Biochemist: The target is the bacterial arginine repressor, with this sequence: MTGERGLTVLSKRSRQQLIRNVVLQQRVGTQLELVNTLRALGCDVTQATVSRDMRELGLKKNRDSMGRPCYTLPDNEQRRDPEAACGRMLREFATAVVHAQNLVVVKSEVGTAPGLGRVIDQLEHELIVGCVAGDDTVLIVTVGTDEAVQVSDYLKKLGG

The starting design is a 63-residue minibinder: PNFIRSLEEAVEYLMRRGVNVYKYPGPTFESSEEMWVALLSAANAVGDKELLERVREIYRRLQ

Predicted structure:
Amino acid sequence: MTGERGLTVLSKRSRQQLIRNVVLQQRVGTQLELVNTLRALGCDVTQATVSRDMRELGLKKNRDSMGRPCYTLPDNEQRRDPEAACGRMLREFATAVVHAQNLVVVKSEVGTAPGLGRVIDQLEHELIVGCVAGDDTVLIVTVGTDEAVQVSDYLKKLGG
Amino acid sequence: PNFIRSLEEAVEYLMRRGVNVYKYPGPTFESSEEMWVALLSAANAVGDKELLERVREIYRRLQ
């Protein structure tokens, strides 16, 4: 049965899956933002229903790398805040971030480059073609020379 | 897209564009509702508002 303005009432299972997908796809800073997004996608929900769903899903209010409030899924699903994960790894383990031509080189404590490489890959940054991690070095390939400067500055900011 | 007349055609449309619809909400669809949620999620991720409206229209007719 469709609701007002052609909105559709979803089963609890499907509604909660849509909420997971939205939170994974975009920053959601408030409960009202989530309600509005679900309604824009065609889902008939009330704020009370979304509030209960968020509690059942275990959504936590955190801050992104720029300090903005955002909702995230529990730790086992934190792949959805890749900037925060990357920033933590850079702050803790990176010793230098430099660029050369279309490459960005991240130096790190010995043994930590593979973990840094994984969080950098998880950014899915559109200017990064790919990366490879050694033991204390992550070599990042960018789409071009100017883009290496941009990516280098971006990573420094995340770590900073 | 006006040429899309079913949820299955919308899935094929996105798959041809390299968008993996099956990652939402998992490996298989057990109902039209699950397929619709996957399509909404995929279209939202790529920002295709026209497809979103078409898929909503198609699903409305199935109800």

Structural biologist: Every structure and effect described here comes from a computed prediction of the interface, not from measurement.

Biochemist: The first mutant changes the binder by R60→M. What happens?

Structural biologist: Binder R60, in helix 4, rests against target G6 and hydrogen-bonds to its backbone. The mutant is expected to bind about equally well, so the starting design remains the running best. Methionine keeps the contact with G6 but loses the hydrogen bond, which suggests that bond contributes little.

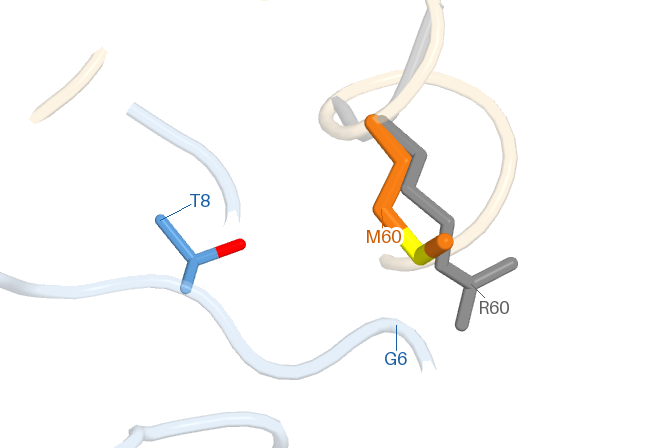
R60→M near target G6 and T8, with the old side chain gray, the new one orange and target residues blue. Here and below, any dashes link polar atoms that lie close in one sampled model; the text follows the consensus of the predictions, so the two can differ.

Biochemist: What about E33→F/N44→W/L52→R?

Structural biologist: In binder helix 3, E33 lies against target L10 and hydrogen-bonds to target S11 and S14, while N44 hydrogen-bonds to target Q25 and Q26. Both N44 and binder L52, in helix 4, touch target L41. A far weaker binder is expected. No reliable bound arrangement emerges. Replacing hydrogen-bonding groups with bulky rings may be responsible, but the changes cannot be separated.

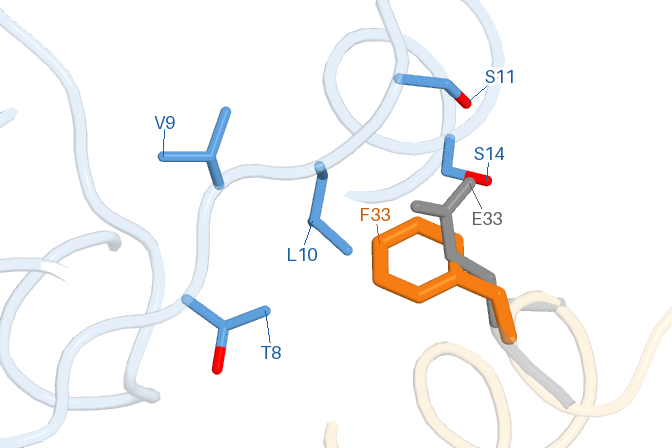
E33→F, overlaid on the earlier pose, beside target L10, S11 and S14.

Biochemist: And E30→D/E34→S/S41→R?

Structural biologist: Binder E30, in a loop, grazes target R13. In binder helix 3, E34 forms a salt bridge with that arginine, and S41 hydrogen-bonds to target N21 and, through its backbone, target Q25. This mutant is also expected to be much weaker, and its placement is uncertain. Crowding by the new arginine and loss of the salt bridge are both plausible causes.

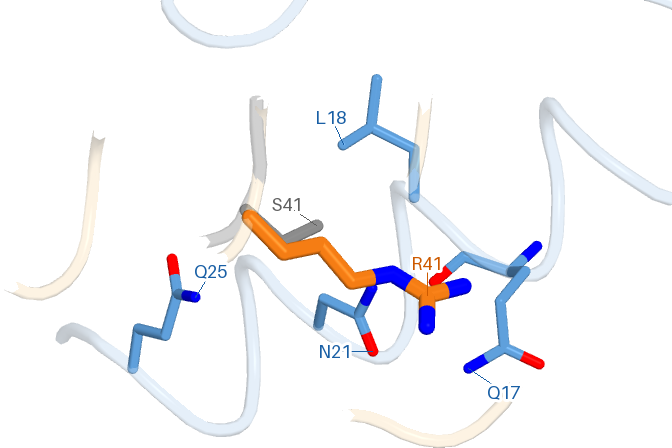
S41→R, overlaid on the earlier pose, among target Q17, L18, N21 and Q25.

Biochemist: What does Y59→E do by itself?

Structural biologist: Binder Y59, in helix 4, leans against target T8. With glutamate there, the design is expected to be a far weaker binder. The new contacts cannot be assigned reliably. The ring may supply packing, against the target or within the binder, that a charged side chain cannot replace.

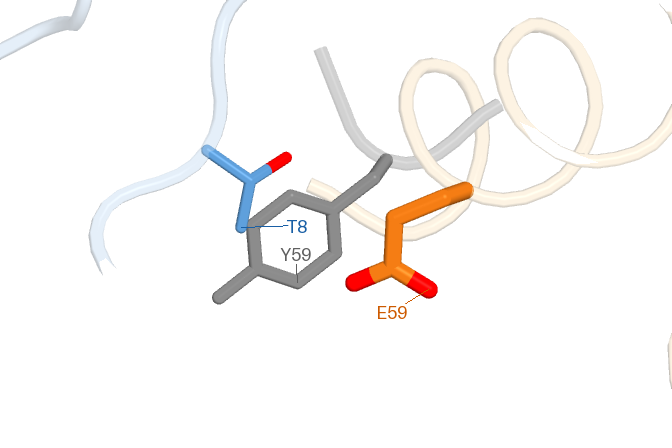
Y59→E beside target T8.

Biochemist: How does P25→Q/E33→Y/V37→Y fare?

Structural biologist: Binder P25, in helix 2, touches target Q17. E33 bonds to target S11 and S14, and binder V37, in helix 3, nestles against target L10, S14 and L18. The expectation is a much weaker binder, with no dependable model of the complex. Two tyrosines may be too large for this patch, though no change is tested alone.

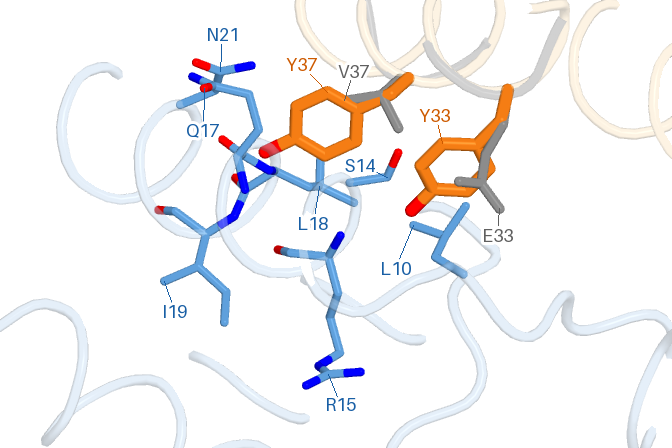
E33→Y/V37→Y, overlaid on the earlier pose, near target L10, S14, Q17 and L18.

Biochemist: What about just N44→T?

Structural biologist: Binder N44 bonds to target Q25 and Q26 and touches target L41. The mutant is expected to be a weaker binder. Threonine only brushes those residues, although binder W36 gains contact with target G42. Its short, branched side chain probably cannot reach the partners of the asparagine amide.

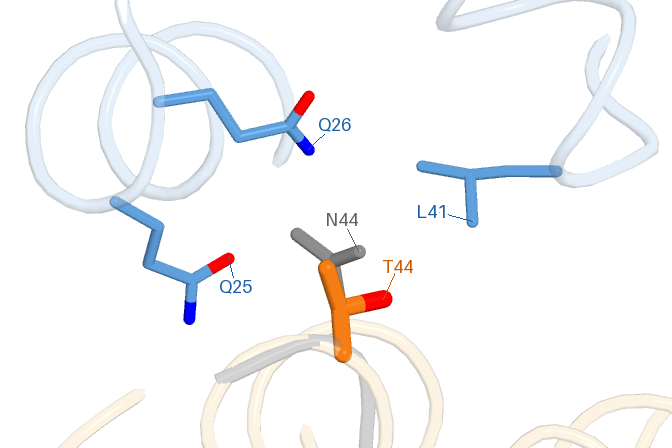
N44→T beside target Q25, Q26 and L41.

Biochemist: And N44→D at the same position?

Structural biologist: This replaces the amide that bonds to both target glutamines with a similarly sized carboxylate. Again, a weaker binder is expected. Aspartate keeps the bond to target Q26 and the contact with target L41, but loses the bond to target Q25, and binder L40 loses its packing against target L18. The site may need a side chain that can donate hydrogen bonds as well as accept them.

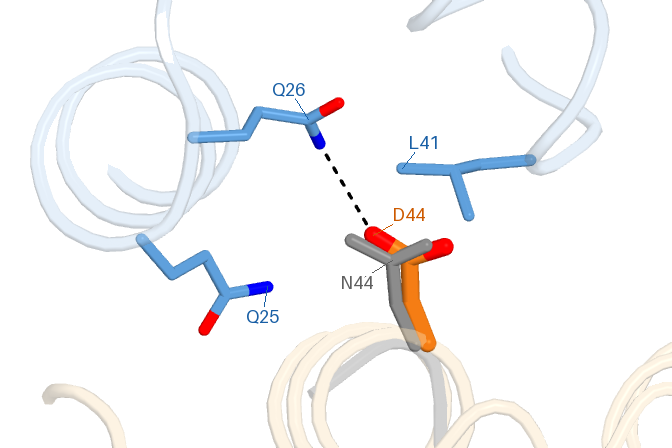
N44→D beside target Q25, Q26 and L41.

Biochemist: What happens with W36→F?

Structural biologist: Binder W36, in helix 3, sits against target T8 and L10. This mutant is expected to be a stronger binder and becomes the running best. Phenylalanine touches the same residues, while the binder shifts on the target. The smaller ring may allow a better fit, but the contacts alone do not explain the gain.

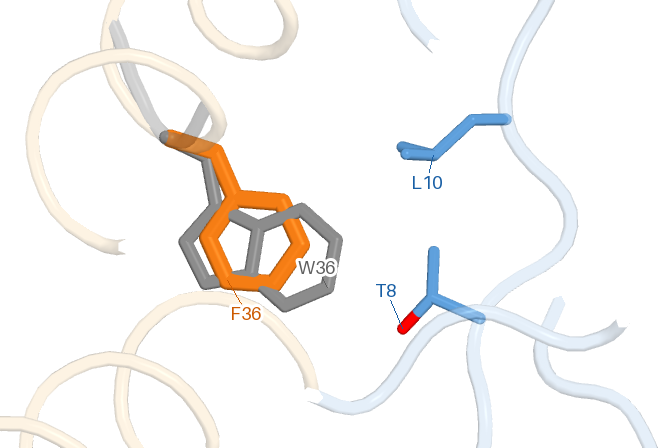
W36→F against target T8 and L10.

Biochemist: With F36 carried forward, what does M15→E/K23→R/P25→D do?

Structural biologist: Binder M15, in helix 1, and K23, in helix 2, have no consistent target contact, while P25 touches target Q17. The combination is expected to bind more strongly, so all three changes join the running best. Binder E15 still has no steady partner, R23 skims target D81, K157 and L158, and D25 only grazes target Q17. The binder shifts, and its Y24 backbone gains a hydrogen bond to target N21. That bond may help, but no single change can take the credit.

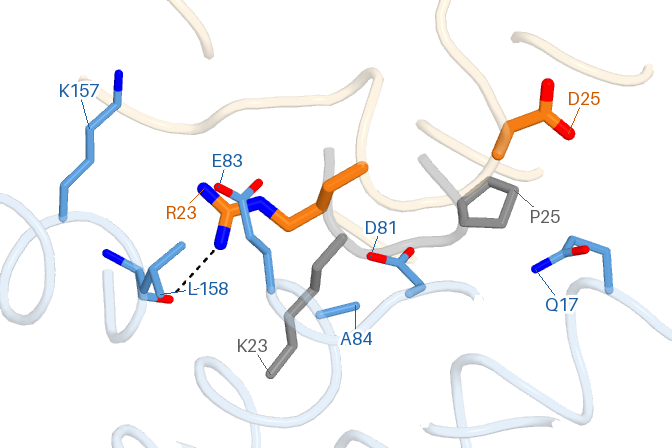
K23→R/P25→D with target Q17, D81, K157 and L158.

Biochemist: From there, how about G18→I/D25→N/A45→E?

Structural biologist: Binder G18 lies in a loop without a steady target partner, D25 grazes target Q17, and binder A45, in helix 3, touches target Q25. A far weaker binder is expected, and it has no convincing placement. Losing glycine could strain the loop, or glutamate could crowd the space alanine occupies. The cause remains unresolved.

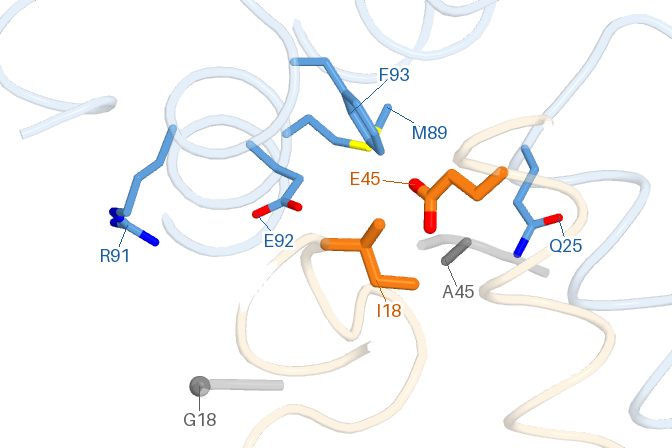
G18→I/A45→E with target Q25, M89, R91, E92 and F93.

Biochemist: What does S41→Q do?

Structural biologist: Binder S41 fits against target N21 and hydrogen-bonds to it, while its backbone bonds to target Q25. Glutamine is expected to make the binder much weaker. No trustworthy complex emerges. Since glutamine can also form hydrogen bonds, its extra length is a likely problem.

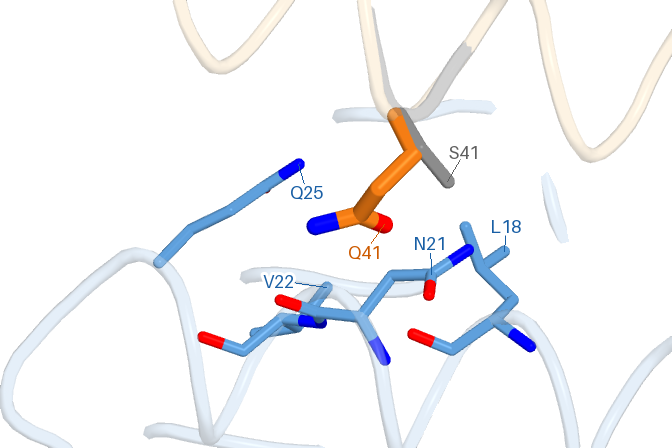
S41→Q, overlaid on the earlier pose, among target L18, N21, V22 and Q25.

Biochemist: And R23→K/N44→L/R60→V?

Structural biologist: Binder R23 skims target D81, K157 and L158, N44 bonds to target Q25 and Q26, and R60 bonds to the backbone of target G6. The mutant is expected to be far weaker. Lysine has no steady contact, leucine keeps only target L41, and valine just brushes target G6 and T8. Losing the bonds at position 44 probably contributes, given the single changes there, but the other changes may matter too.

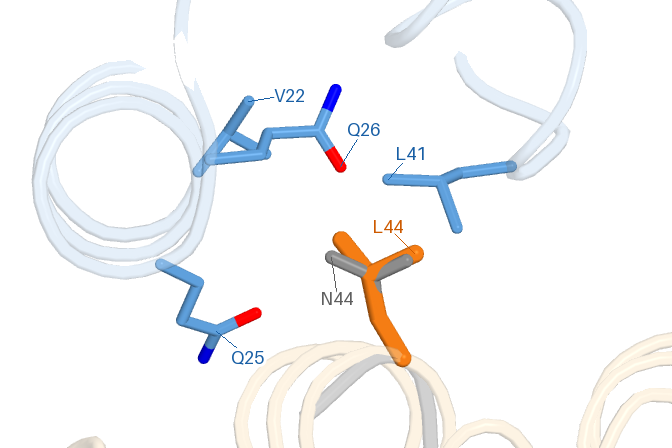
N44→L near target V22, Q25, Q26 and L41.

Biochemist: What about D25→W?

Structural biologist: Binder D25 makes only glancing contact with target Q17. With tryptophan, a stronger binder is expected, and this becomes the running best. The ring lies across target R13, S14 and Q17. Its broad face probably covers a stretch of target helix that aspartate leaves exposed, since even polar residues offer carbon atoms to pack against.

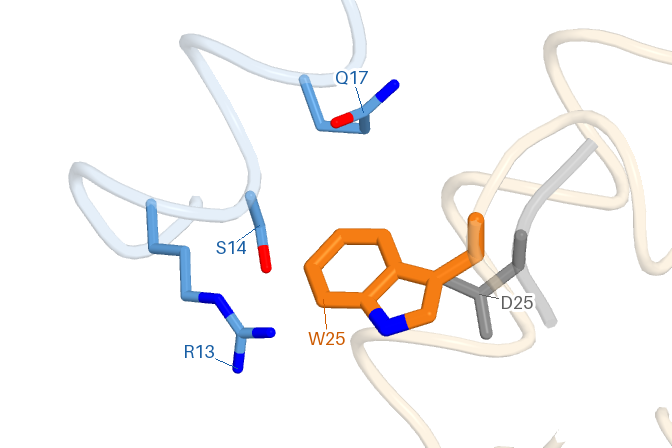
D25→W beside target R13, S14 and Q17.

Biochemist: Keeping W25, what happens with A42→Q?

Structural biologist: Binder A42, in helix 3, only just reaches target Q25. The mutant is expected to be a much weaker binder. Glutamine makes no better contact there. Binder W25 loses its packing against target R13 and S14, and binder Y24 loses its backbone bond to target N21 while gaining contact with target L24. The larger side chain may disturb how helix 2 sits.

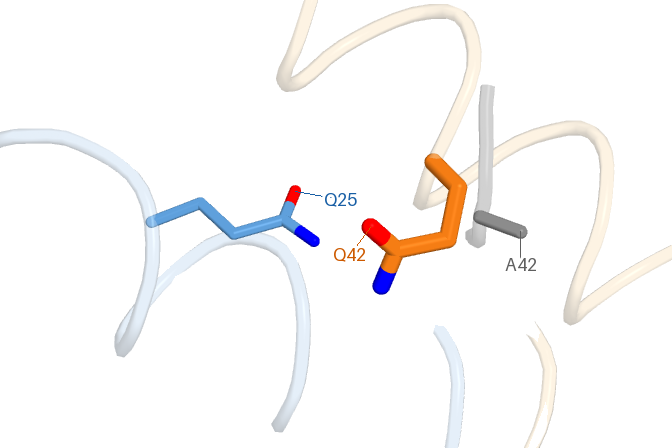
A42→Q beside target Q25.

Biochemist: How does N20→D fare?

Structural biologist: Binder N20 is a loop residue with no persistent target contact. Binding is expected to be essentially unchanged, so the running best keeps asparagine. Aspartate finds no steady partner either, which probably explains why the added charge matters little.

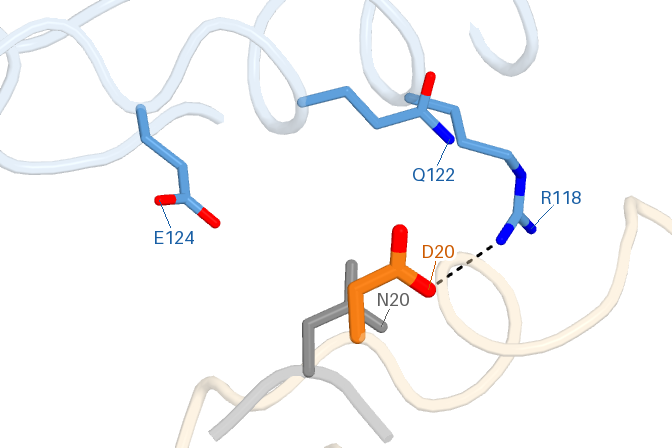
N20→D with target R118, Q122 and E124.

Biochemist: And W25→E?

Structural biologist: Binder W25 covers target R13, S14 and Q17. Replacing it is expected to give a far weaker binder. Glutamate makes no lasting contact, and the binder shifts. The salt bridge from binder E34 to target R13 disappears, as does a hydrogen bond from binder R56 to the backbone of target A40. The ring's packing seems more useful here than a negative charge, despite the nearby arginine.

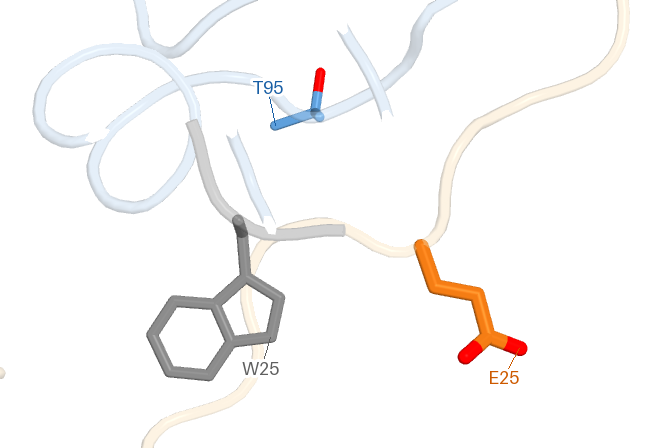
W25→E with target T95.

Biochemist: What does N20→R/Y24→T/E34→Q do?

Structural biologist: Binder N20 has no steady partner, Y24 in helix 2 touches target N21 and bonds to it through the backbone, and E34 pairs with target R13. This mutant is expected to be weaker. Binder R20 and Q34 make no consistent contacts, T24 touches target Q17 instead, and binder E30 takes over the salt bridge to R13. That substitute may not cover the losses, though the individual effects are unclear.

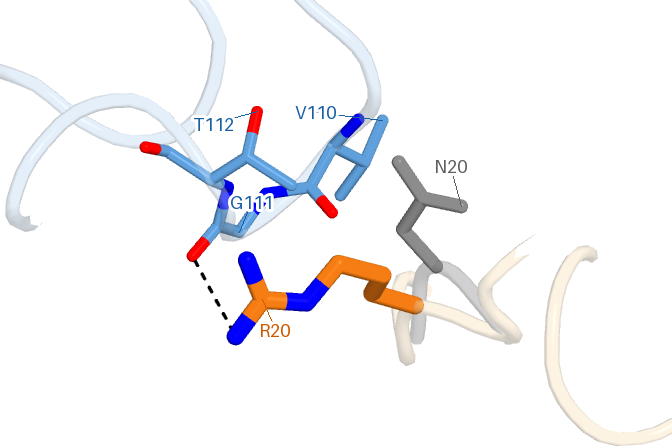
N20→R with target V110, G111 and T112.

Biochemist: What about E34→F alone?

Structural biologist: Binder E34 supplies the salt bridge to target R13. A weaker binder is expected from this change. Phenylalanine settles against target R13, S14 and Q17, but the binder shifts and its W25 loses those same contacts. The rings appear to compete for one patch, so the salt bridge is given up for little new coverage.

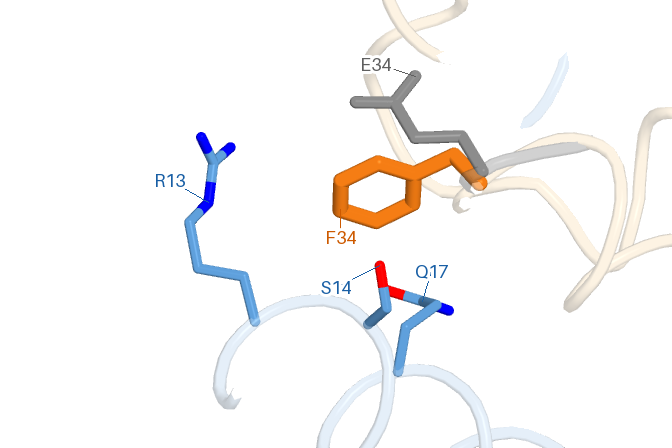
E34→F beside target R13, S14 and Q17.

Biochemist: And S41→D?

Structural biologist: Binder S41 still bonds to target N21 and, through its backbone, target Q25. The mutant is expected to be a much weaker binder, and it cannot be placed with confidence. Burying a charge may be costly, but neutral glutamine also fares badly, so limited room is the simpler shared explanation.

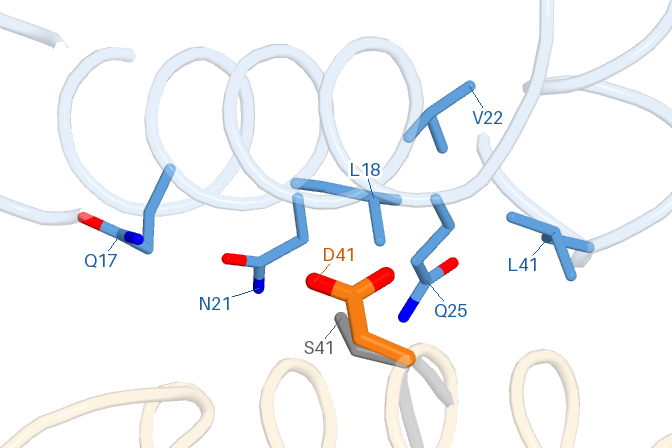
S41→D, overlaid on the earlier pose, among target L18, N21, V22 and Q25.

Biochemist: Which design is best overall?

Structural biologist: The one carrying M15→E/K23→R/P25→W/W36→F relative to the start. It is expected to be a far stronger binder than the starting design, and its interface is predicted with confidence.

Its sequence is: PNFIRSLEEAVEYLERRGVNVYRYWGPTFESSEEMFVALLSAANAVGDKELLERVREIYRRLQ

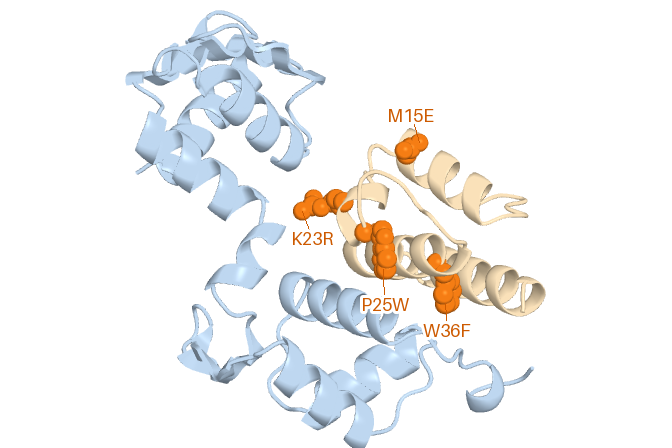
The whole final complex, with the target pale blue, the binder pale orange and the side chains that differ from the start as orange spheres.

Biochemist: So what does this target want from a binder?

Structural biologist: The predictions favor a binder whose helix 3 combines compact hydrophobic packing with well-placed polar groups. Phenylalanine is preferred to tryptophan at position 36, against target T8 and L10. Position 41 favors a small serine beside target N21, position 44 an asparagine bonding to target Q25 and Q26, and position 34 a glutamate paired with target R13. Binder E33 bonds to target S11 and S14, and binder V37 and L40 cover target L18, though none of these three is changed alone.

On either side, the predictions favor aromatic packing, with binder W25 across target R13, S14 and Q17, and binder Y59 against target T8. Binder L52 and R56 add contacts around target L41. Methionine at binder position 60 and aspartate at 20 are tolerated without predicted gain.

The changes to avoid in the binder, on these predictions, are larger side chains at 41 or 42, loss of the amide at 44, glutamate in place of the rings at 25 or 59, and a ring at 34 that competes with W25 for the same surface.